The surface of interest today lies on ribosomal RNA large subunit methyltransferase H from Alphaproteobacteria. Our 92-residue minibinder covered two helical stretches there, along with a loop bearing positively charged side chains. None of the designs was ever made or tested, so every structure and outcome is a computed prediction.

Here is the target: MQITVAAVGRMKSSPAAQQWQDYAKRLTWPISLKEVEMRKKLPEAQMVLGEAELLSAAVPVDALLIALDPVGKSLSSEAFAAQMQRWMSDGQSQFAFVIGGAGGLAAGLVARARFKLSLSEMTWPHMLARVMLIEQLYRAQCILTKHPYHR

And here is the starting binder, our first working design: NYSIEELQEVFQELYDRLVELFEAGDPDAMRQFGAAVEIDTLVEEGDEEAIRLFNRAVRRVRGLSPREAADILAELAVEIMEEIRRHRHHHH

Co-folded model of the target and the binder:
């Protein structure tokens, strides 16, 4: 079981980075964060394409690809846990979540995704999206193991 | 040889064309875009090998339409980055 989260932008030593590390220590599912950043400033459409290349290169080629997309499917924490369990029961062992920058994810990368996940219809700073994701991954683990963290 | 300003214009045409190719479903466009950005970054930093190789590629497409030139340069971008990496490996 291996989870890769590839995300545009670097948290550095911010409070978001601390929250990420705290949840990563509590997960029993191995998880890694791959931060990518374009080295040039380009118009938005070009930035989005360049970011898609960096994200694609950062994830295992065989991983089940999940795109975080505001227009993706919204799931309850219980439904997300159930979906993860179904994929694992079907033999999936590598998962990759991709999180775009300010311009979002390139349509071609989203089209490659096995699943499009929305964490909320509301707009969030993209640095928070990766923290919300790992919190929901930890919550999903707790739901599946009946740990009291989830209610 | 082309000036840095002339090469910058070539990169911008190349990026625009690669976005078009990507939106049209070209399976190589994303990888070619990544290579083009790497070359552009090295040229901006003054890397002599990147400047030499990209100038050579631009000369090969001289006289072609901007679209035809961009299509050929997109294909060459991956080859150019592979060549640059080989030369850097030999300097270890």
């Amino acid at each position: 079981m291996q989870i890769t989260v590839a995300a545009v932008g670097r948290m550095k030593s911010s409070p978001a980075a601390q929250q990420w590390q705290d949840y990563a220590k509590r997960l029993t599912w191995p998880i890694s964060l791959k931060e990518v950043e374009m080295r040039k400033k380009l118009p938005e459409a070009q930035m989005v394409l360049g970011e898609a290349e960096l994200l694609s290169a950062a994830v295992p080629v065989d991983a089940l690809l999940i795109a975080l997309d505001p227009v993706g499917k919204s799931l309850s924490s219980e439904a997300f846990a159930a979906q993860m369990q179904r994929w694992m029961s079907d033999g999936q062992s590598q998962f990759a979540f991709v999180i775009g920058g300010a311009g979002g994810l390139a349509a071609g990368l989203v089209a490659r995704a096995r699943f499009k996940l929305s964490l909320s219809e509301m707009t969030w700073p993209h640095m928070l999206a990766r923290v919300m994701l790992i919190e929901q991954l930890y919550r999903a683990q707790c739901i599946l193991t009946k740990h009291p963290y989830h209610r | 040889n082309y000036s840095i300003e002339e090469l910058q214009e070539v990169f911008q045409e190349l990026y625009d064309r690669l976005v078009e190719l990507f939106e049209a479903g070209d399976p190589d466009a994303m990888r070619q875009f990544g290579a083009a950005v790497e070359i552009d970054t090295l040229v901006e930093e003054g890397d002599e090998e990147a400047i030499r190789l990209f100038n050579r590629a631009v000369r090969r497409v001289r006289g072609l339409s901007p679209r035809e030139a961009a299509d050929i340069l997109a294909e060459l971008a991956v080859e150019i980055m592979e060549e640059i990496r080989r030369h850097r490996h030999h300097h270890h």

## Step 1: F22L and E44K

In the binder's first helix, Phe22 rested against the target's Leu49, Ala106 and Gly108. In its second, Glu44 formed a salt bridge with target Lys40. As far as predicted binding went, F22L with E44K was highly detrimental. No reliable binding position emerged. Placing lysine opposite lysine may have caused repulsion, but we cannot apportion the blame.

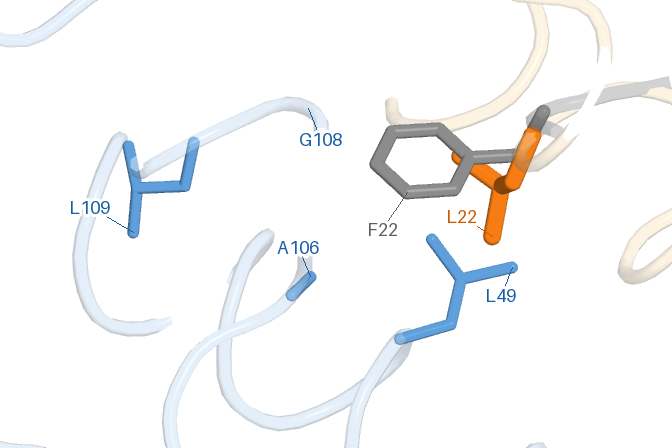
F22L is laid onto the earlier pose, with the old side chain gray, the new one orange, and target Leu49, Ala106 and Gly108 blue. Dashes in these pictures mark polar contacts in a single prediction; only those that persist from model to model count as bonds in the text.

## Step 2: F33M

Phe33, in the binder's second helix, covered target Leu42, Gln46, Leu49 and Gly50. Were the binder to take on F33M, the expected result would be a large loss of binding. The variant could not be placed convincingly, perhaps because this design depended on the broad, rigid ring.

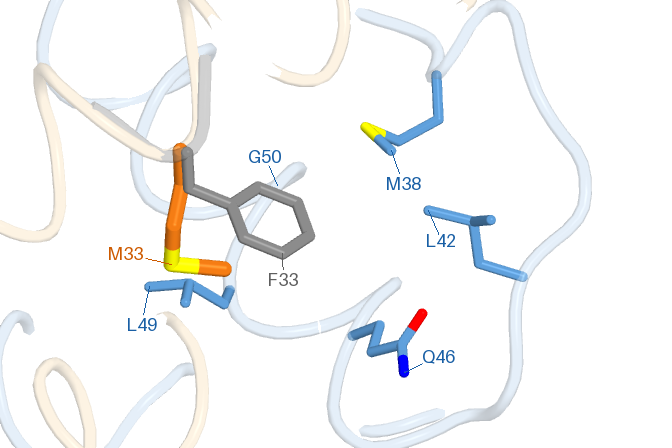
F33M is overlaid near target Leu42, Gln46 and Leu49.

## Step 3: M30I

One turn earlier, binder Met30 lay along target Leu49, Ala52, Glu53 and Ser56. The model's output for M30I was severely impaired binding. The new contacts were uncertain, though shorter, branched isoleucine may have lacked the reach needed here.

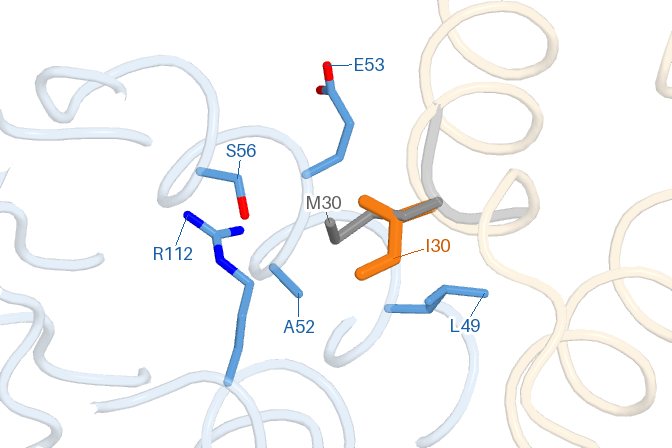
M30I appears beside target Leu49, Ala52, Glu53 and Ser56.

## Step 4: Y15F

Tyr15, in the binder's first helix, touched target Leu42 and Gln46. In the prediction, placing Y15F in the working design seemed very unfavorable to binding. No dependable arrangement was found, and the contacts did not explain why a hydroxyl mattered.

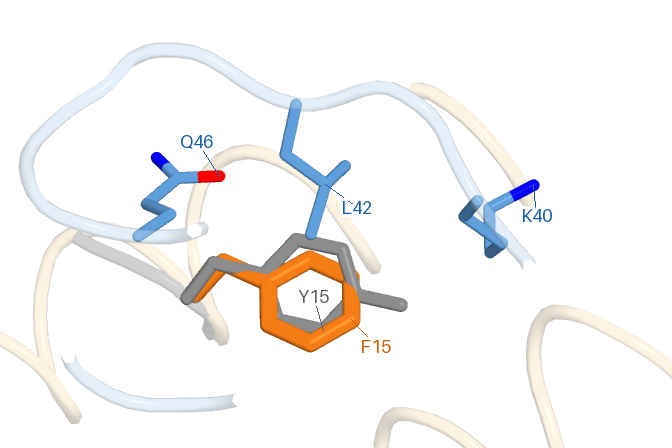
Y15F is superimposed near target Leu42 and Gln46.

## Step 5: F22V and V37I

Binder Phe22 bordered target Leu49, while Val37, in the binder's second helix, met target Met38 and Lys40. F22V with V37I was predicted to leave the binder far less able to bind. Its placement was unclear. Either an emptied space or added bulk could have spoiled the fit.

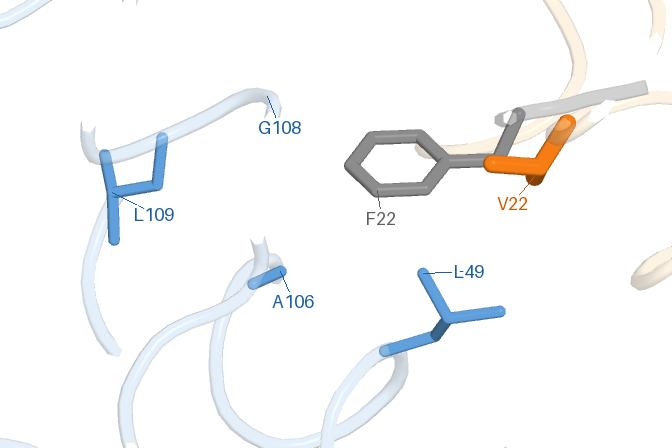
F22V faces target Leu49, Ala106 and Gly108.

## Step 6: F22D, D40S and T41I

Binder Phe22, against target Leu49, now changed alongside two second-helix residues. Binder Asp40 had a salt bridge to target Lys40, and binder Thr41 only grazed target Arg39 and Lys40. Once F22D, D40S and T41I were introduced, the binder was predicted to bind much more tightly, and this became the working design.

Asp22 kept touching target Leu49 and hydrogen-bonded to the backbone of target Gly108. That lies near the start of a helix, where exposed amides often welcome a carboxylate. Ser40 hydrogen-bonded to target Lys40, while Ile41 settled against target Arg39 and Lys40, presumably using their hydrocarbon stems. Binder Met30 also gained contact with target Leu109 and Arg112. Any of these changes could have contributed.

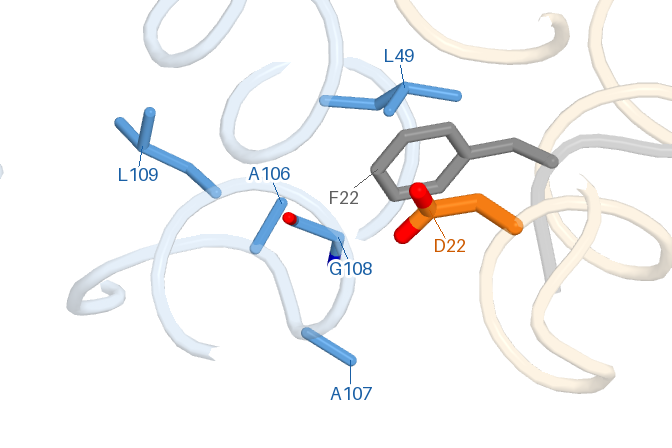
F22D sits beside target Leu49, Ala107 and Gly108.

## Step 7: Y15R and F33Y

Binder Tyr15 and Phe33 both contacted target Leu42 and Gln46. For modelled binding, Y15R with F33Y was strongly detrimental. No trustworthy complex resulted, possibly because a new charge or hydroxyl sat poorly among the target's leucines.

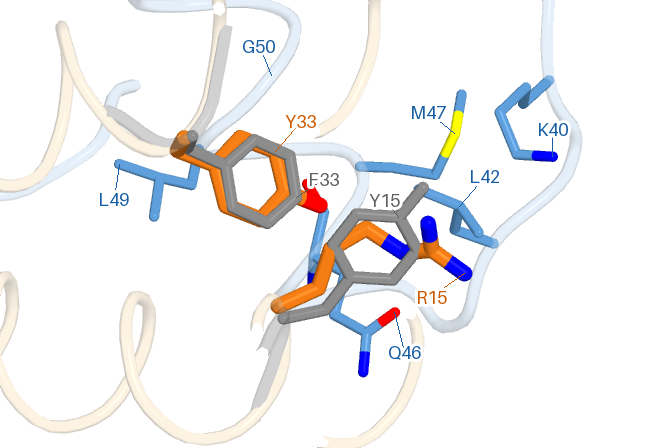
Y15R and F33Y are overlaid near target Leu42, Gln46 and Leu49.

## Step 8: D22K and V37M

Binder Asp22 held the backbone of target Gly108, and binder Val37 touched target Met38 and Lys40. Were the binder to acquire D22K and V37M, predicted binding would fall steeply. The interface went unresolved. Lysine cannot accept that hydrogen bond, a plausible cause, although methionine may also have interfered.

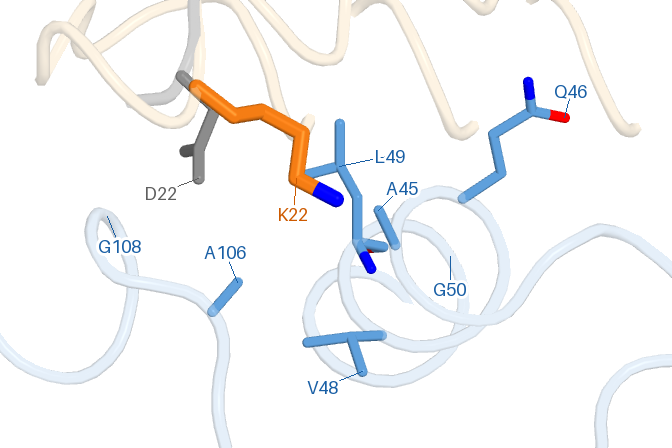
D22K is superimposed beside target Leu49, Ala106 and Gly108.

## Step 9: V19L

Val19, in the binder's first helix, nestled against target Ala45 and Gln46. For V19L, the model returned greatly impaired binding. Leu19 retained only target Ala45. Elsewhere, binder Asp22 lost its backbone hydrogen bond, and binder Met30 lost target Leu109 and Arg112. One extra carbon apparently shifted the binder enough to disturb its neighbors.

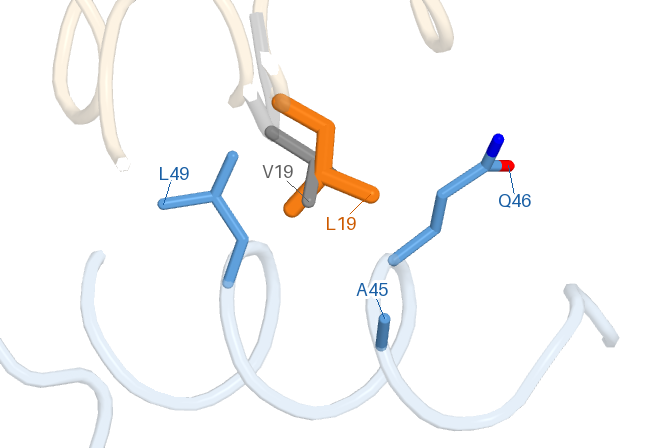
V19L faces target Ala45, Gln46 and Leu49.

## Step 10: M30I

Binder Met30 now spanned both target helices, including Glu53, Leu109 and Arg112. Placed in this working design, M30I seemed very unfavorable to computed binding. No clear orientation emerged, and insufficient reach in this setting was again a possible reason.

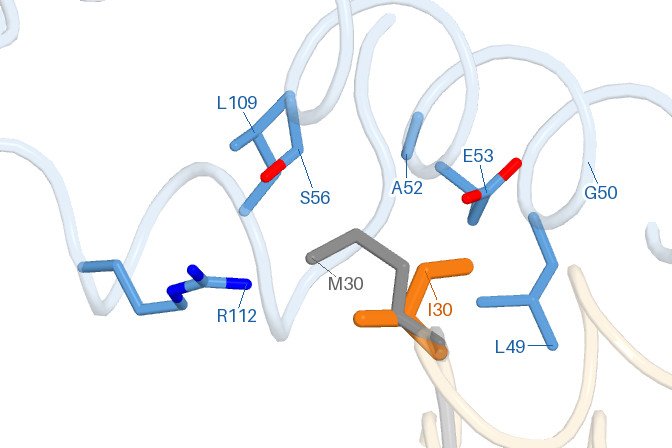
M30I is overlaid near target Glu53, Leu109 and Arg112.

## Step 11: Y15L and D22Y

Binder Tyr15 leaned on target Leu42 and Gln46, while binder Asp22 bonded to target Gly108. Y15L with D22Y was expected to leave the binder much less able to bind. Its contacts could not be assigned, but losing either the first residue's ring or the second's carboxylate might account for that.

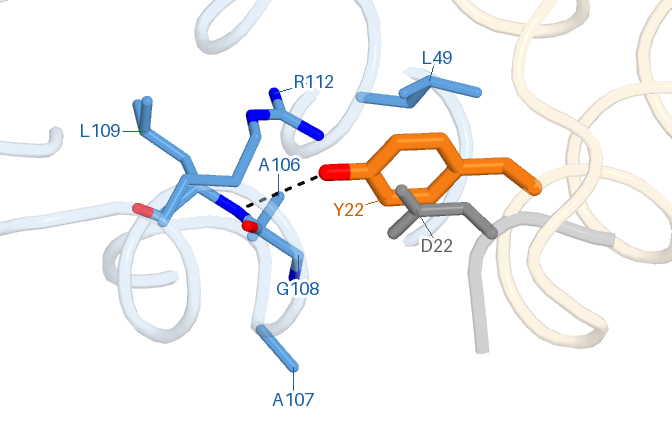
D22Y appears with target Leu49, Ala107 and Gly108.

## Step 12: D16L, I41W and E45Q

Binder Asp16, in the first helix, hydrogen-bonded to target Gln46. In the second, Ile41 rested on target Arg39 and Lys40, and binder Glu45 brushed that arginine. With D16L, I41W and E45Q in place, the binder was modelled as binding far more loosely. It had no well-defined position, perhaps owing to the missing hydrogen bond or tryptophan's bulk.

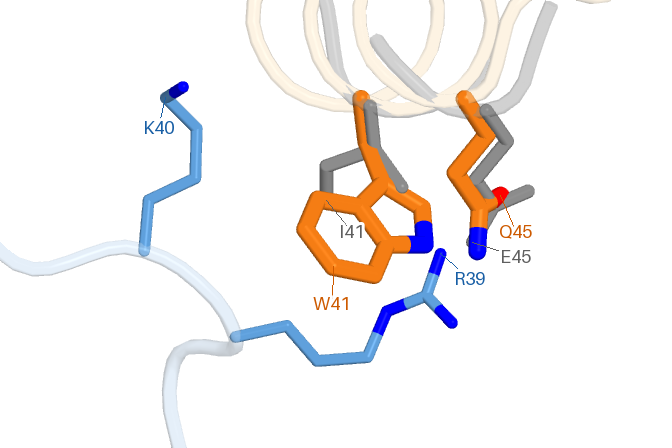
I41W and E45Q are superimposed beside target Arg39 and Lys40.

## Step 13: D22F and V37I

Binder Asp22 engaged target Leu49 and Gly108, and binder Val37 met the target's charged loop. As far as computed binding went, D22F with V37I was severely detrimental. Placement was unreliable. Restoring phenylalanine removed a hydrogen-bond acceptor, which probably mattered, but V37I was never tried alone.

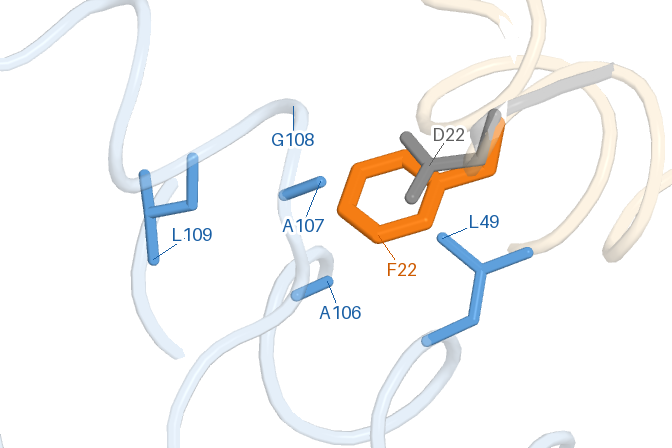
D22F is overlaid near target Leu49, Ala106 and Gly108.

## Step 14: F33W

Binder Phe33 still covered target Leu42, Gln46, Leu49 and Gly50. Were the binder to take on F33W, a major loss of binding would be expected. The model offered no convincing fit, suggesting that the double ring was too large.

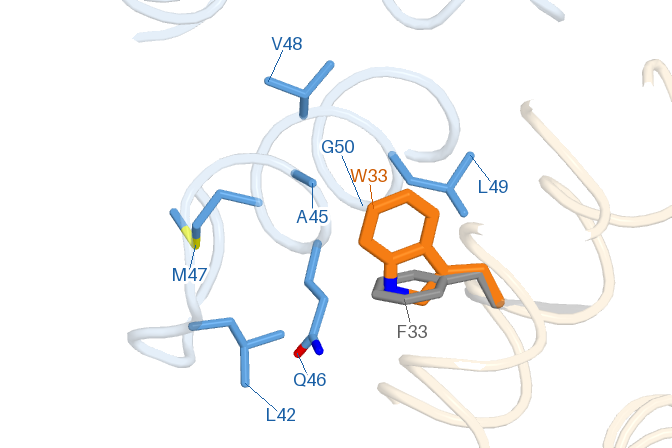
F33W is superimposed against target Gln46, Leu49 and Gly50.

## Step 15: Y15F

Binder Tyr15 still touched target Leu42 and Gln46. The model's output for Y15F was improved binding, and the edit joined the working design. Phe15 kept both contacts, while binder Val37 lost target Lys40, so the contacts did not explain the gain. Notice that this edit had fared badly in step 4. The only difference was the three edits from step 6.

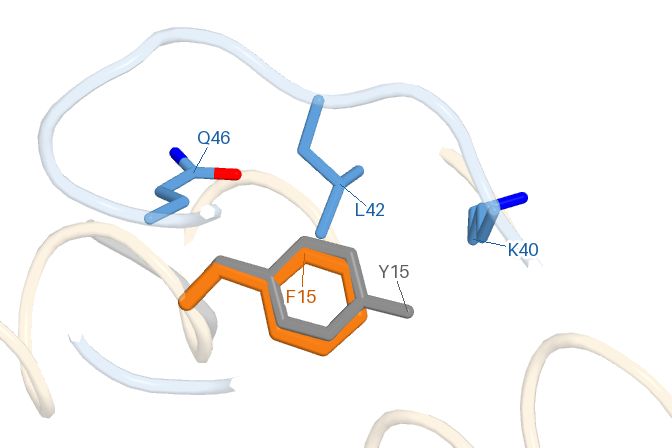
Y15F sits beside target Lys40, Leu42 and Gln46.

## Step 16: M30H, F33I and I41D

Binder Met30 and Phe33 shared target Leu49, while binder Ile41 lay against target Arg39 and Lys40. In the working design, M30H, F33I and I41D seemed highly unfavorable to predicted binding. No interface could be trusted. Two nonpolar side chains had become polar and a ring was gone, so lost packing was plausible.

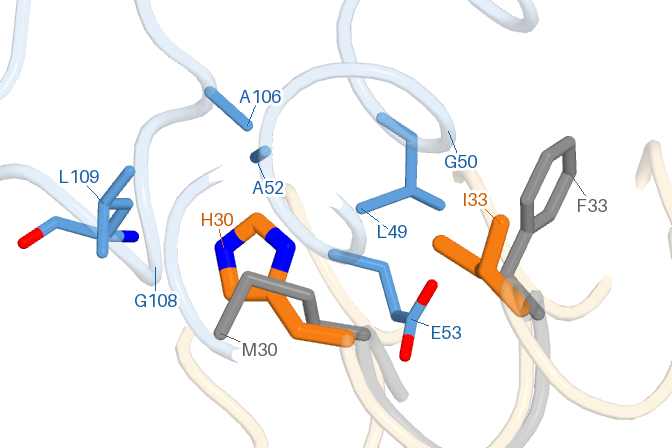
M30H and F33I are overlaid near target Leu49, Glu53 and Leu109.

## Step 17: M30I and F33M

Binder Met30 bridged the two target helices, and binder Phe33 reached from target Leu42 to Gly50. M30I with F33M was predicted to leave the binder better able to bind, and both were carried forward.

Ile30 contacted target Ala52, Glu53, Gly108 and Leu109, while Met33 lay on target Gln46 and Leu49. Each edit alone had done badly in earlier designs. Perhaps flexible methionine let the shorter isoleucine settle closer. Neither was tried alone alongside binder Phe15, however, so that background may also have helped.

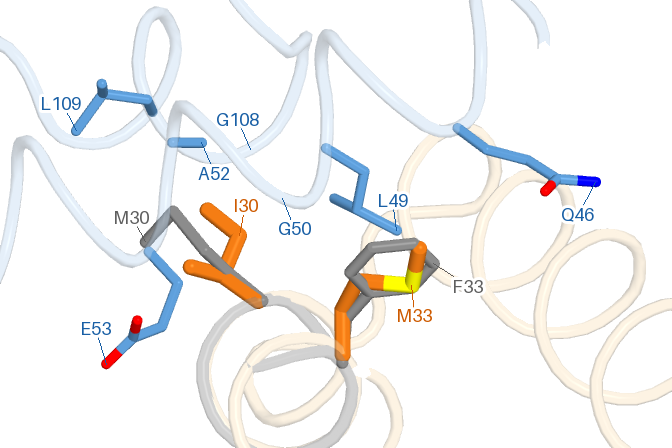
M30I and F33M face target Gln46, Leu49, Ala52 and Leu109.

## Step 18: F15Y, D16G and L18D

Along the binder's first helix, Phe15 touched target Leu42 and Gln46, Asp16 bonded to that glutamine, and Leu18 skimmed target Leu49. Once F15Y, D16G and L18D went in, the binder was expected to bind much more loosely. Its position was uncertain. Besides the reversal of an earlier gain, glycine may have weakened the helix, and aspartate may have disrupted nonpolar packing.

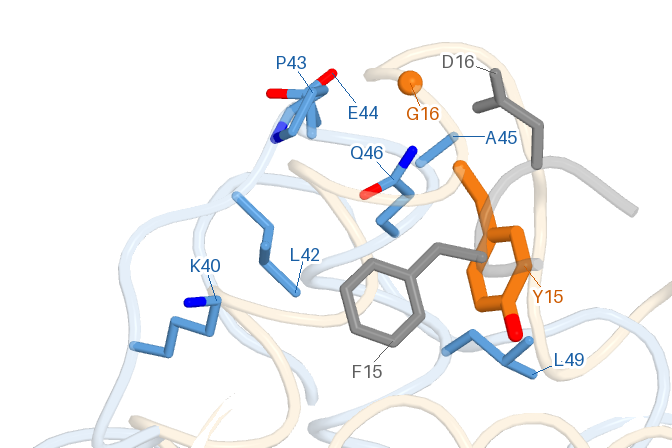
F15Y and D16G are superimposed near target Leu42, Ala45 and Gln46.

## What this target wants

The best design came from step 17 and carried Y15F, F22D, M30I, F33M, D40S and T41I. Its interface was modelled with confidence, and its predicted binding was far better than at the start.

Here is its sequence: NYSIEELQEVFQELFDRLVELDEAGDPDAIRQMGAAVEISILVEEGDEEAIRLFNRAVRRVRGLSPREAADILAELAVEIMEEIRRHRHHHH

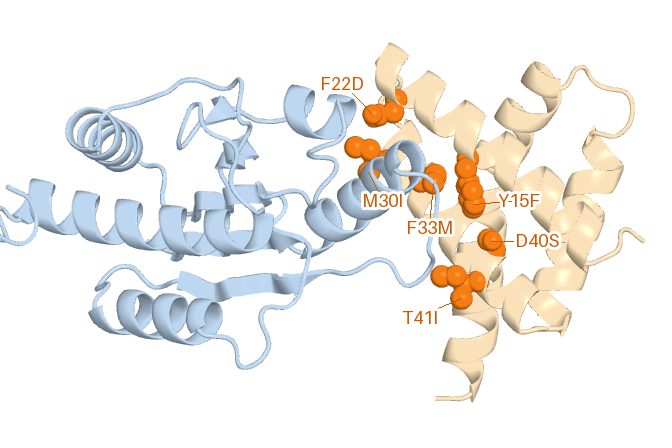
The whole final complex shows the target in pale blue and the binder in pale orange, with changed side chains as orange spheres.

At the center, the predictions favored closely fitted nonpolar side chains. Binder Phe15, Val19 and Met33 covered the patch around target Gln46 and Leu49, while binder Ile30, introduced with Met33, bridged the two target helices. Two binder carboxylates supplied hydrogen bonds, Asp16 to target Gln46 and Asp22 to the backbone of target Ala107 and Gly108.

At the loop, the favored design mixed packing with charge. Binder Val37 met target Met38, and binder Ile41 lay along target Arg39 and Lys40. Binder Ser40 hydrogen-bonded to that lysine, while binder Glu44 and Glu45 formed salt bridges with the lysine and arginine, respectively.

The predictions argued against extra bulk at binder positions 19 and 33 and, though only through combined edits, against replacing binder Asp16, Asp22 or Ile41. They also favored revisiting rejected edits, since the preferred side chains at positions 15, 30 and 33 depended on the rest of the binder.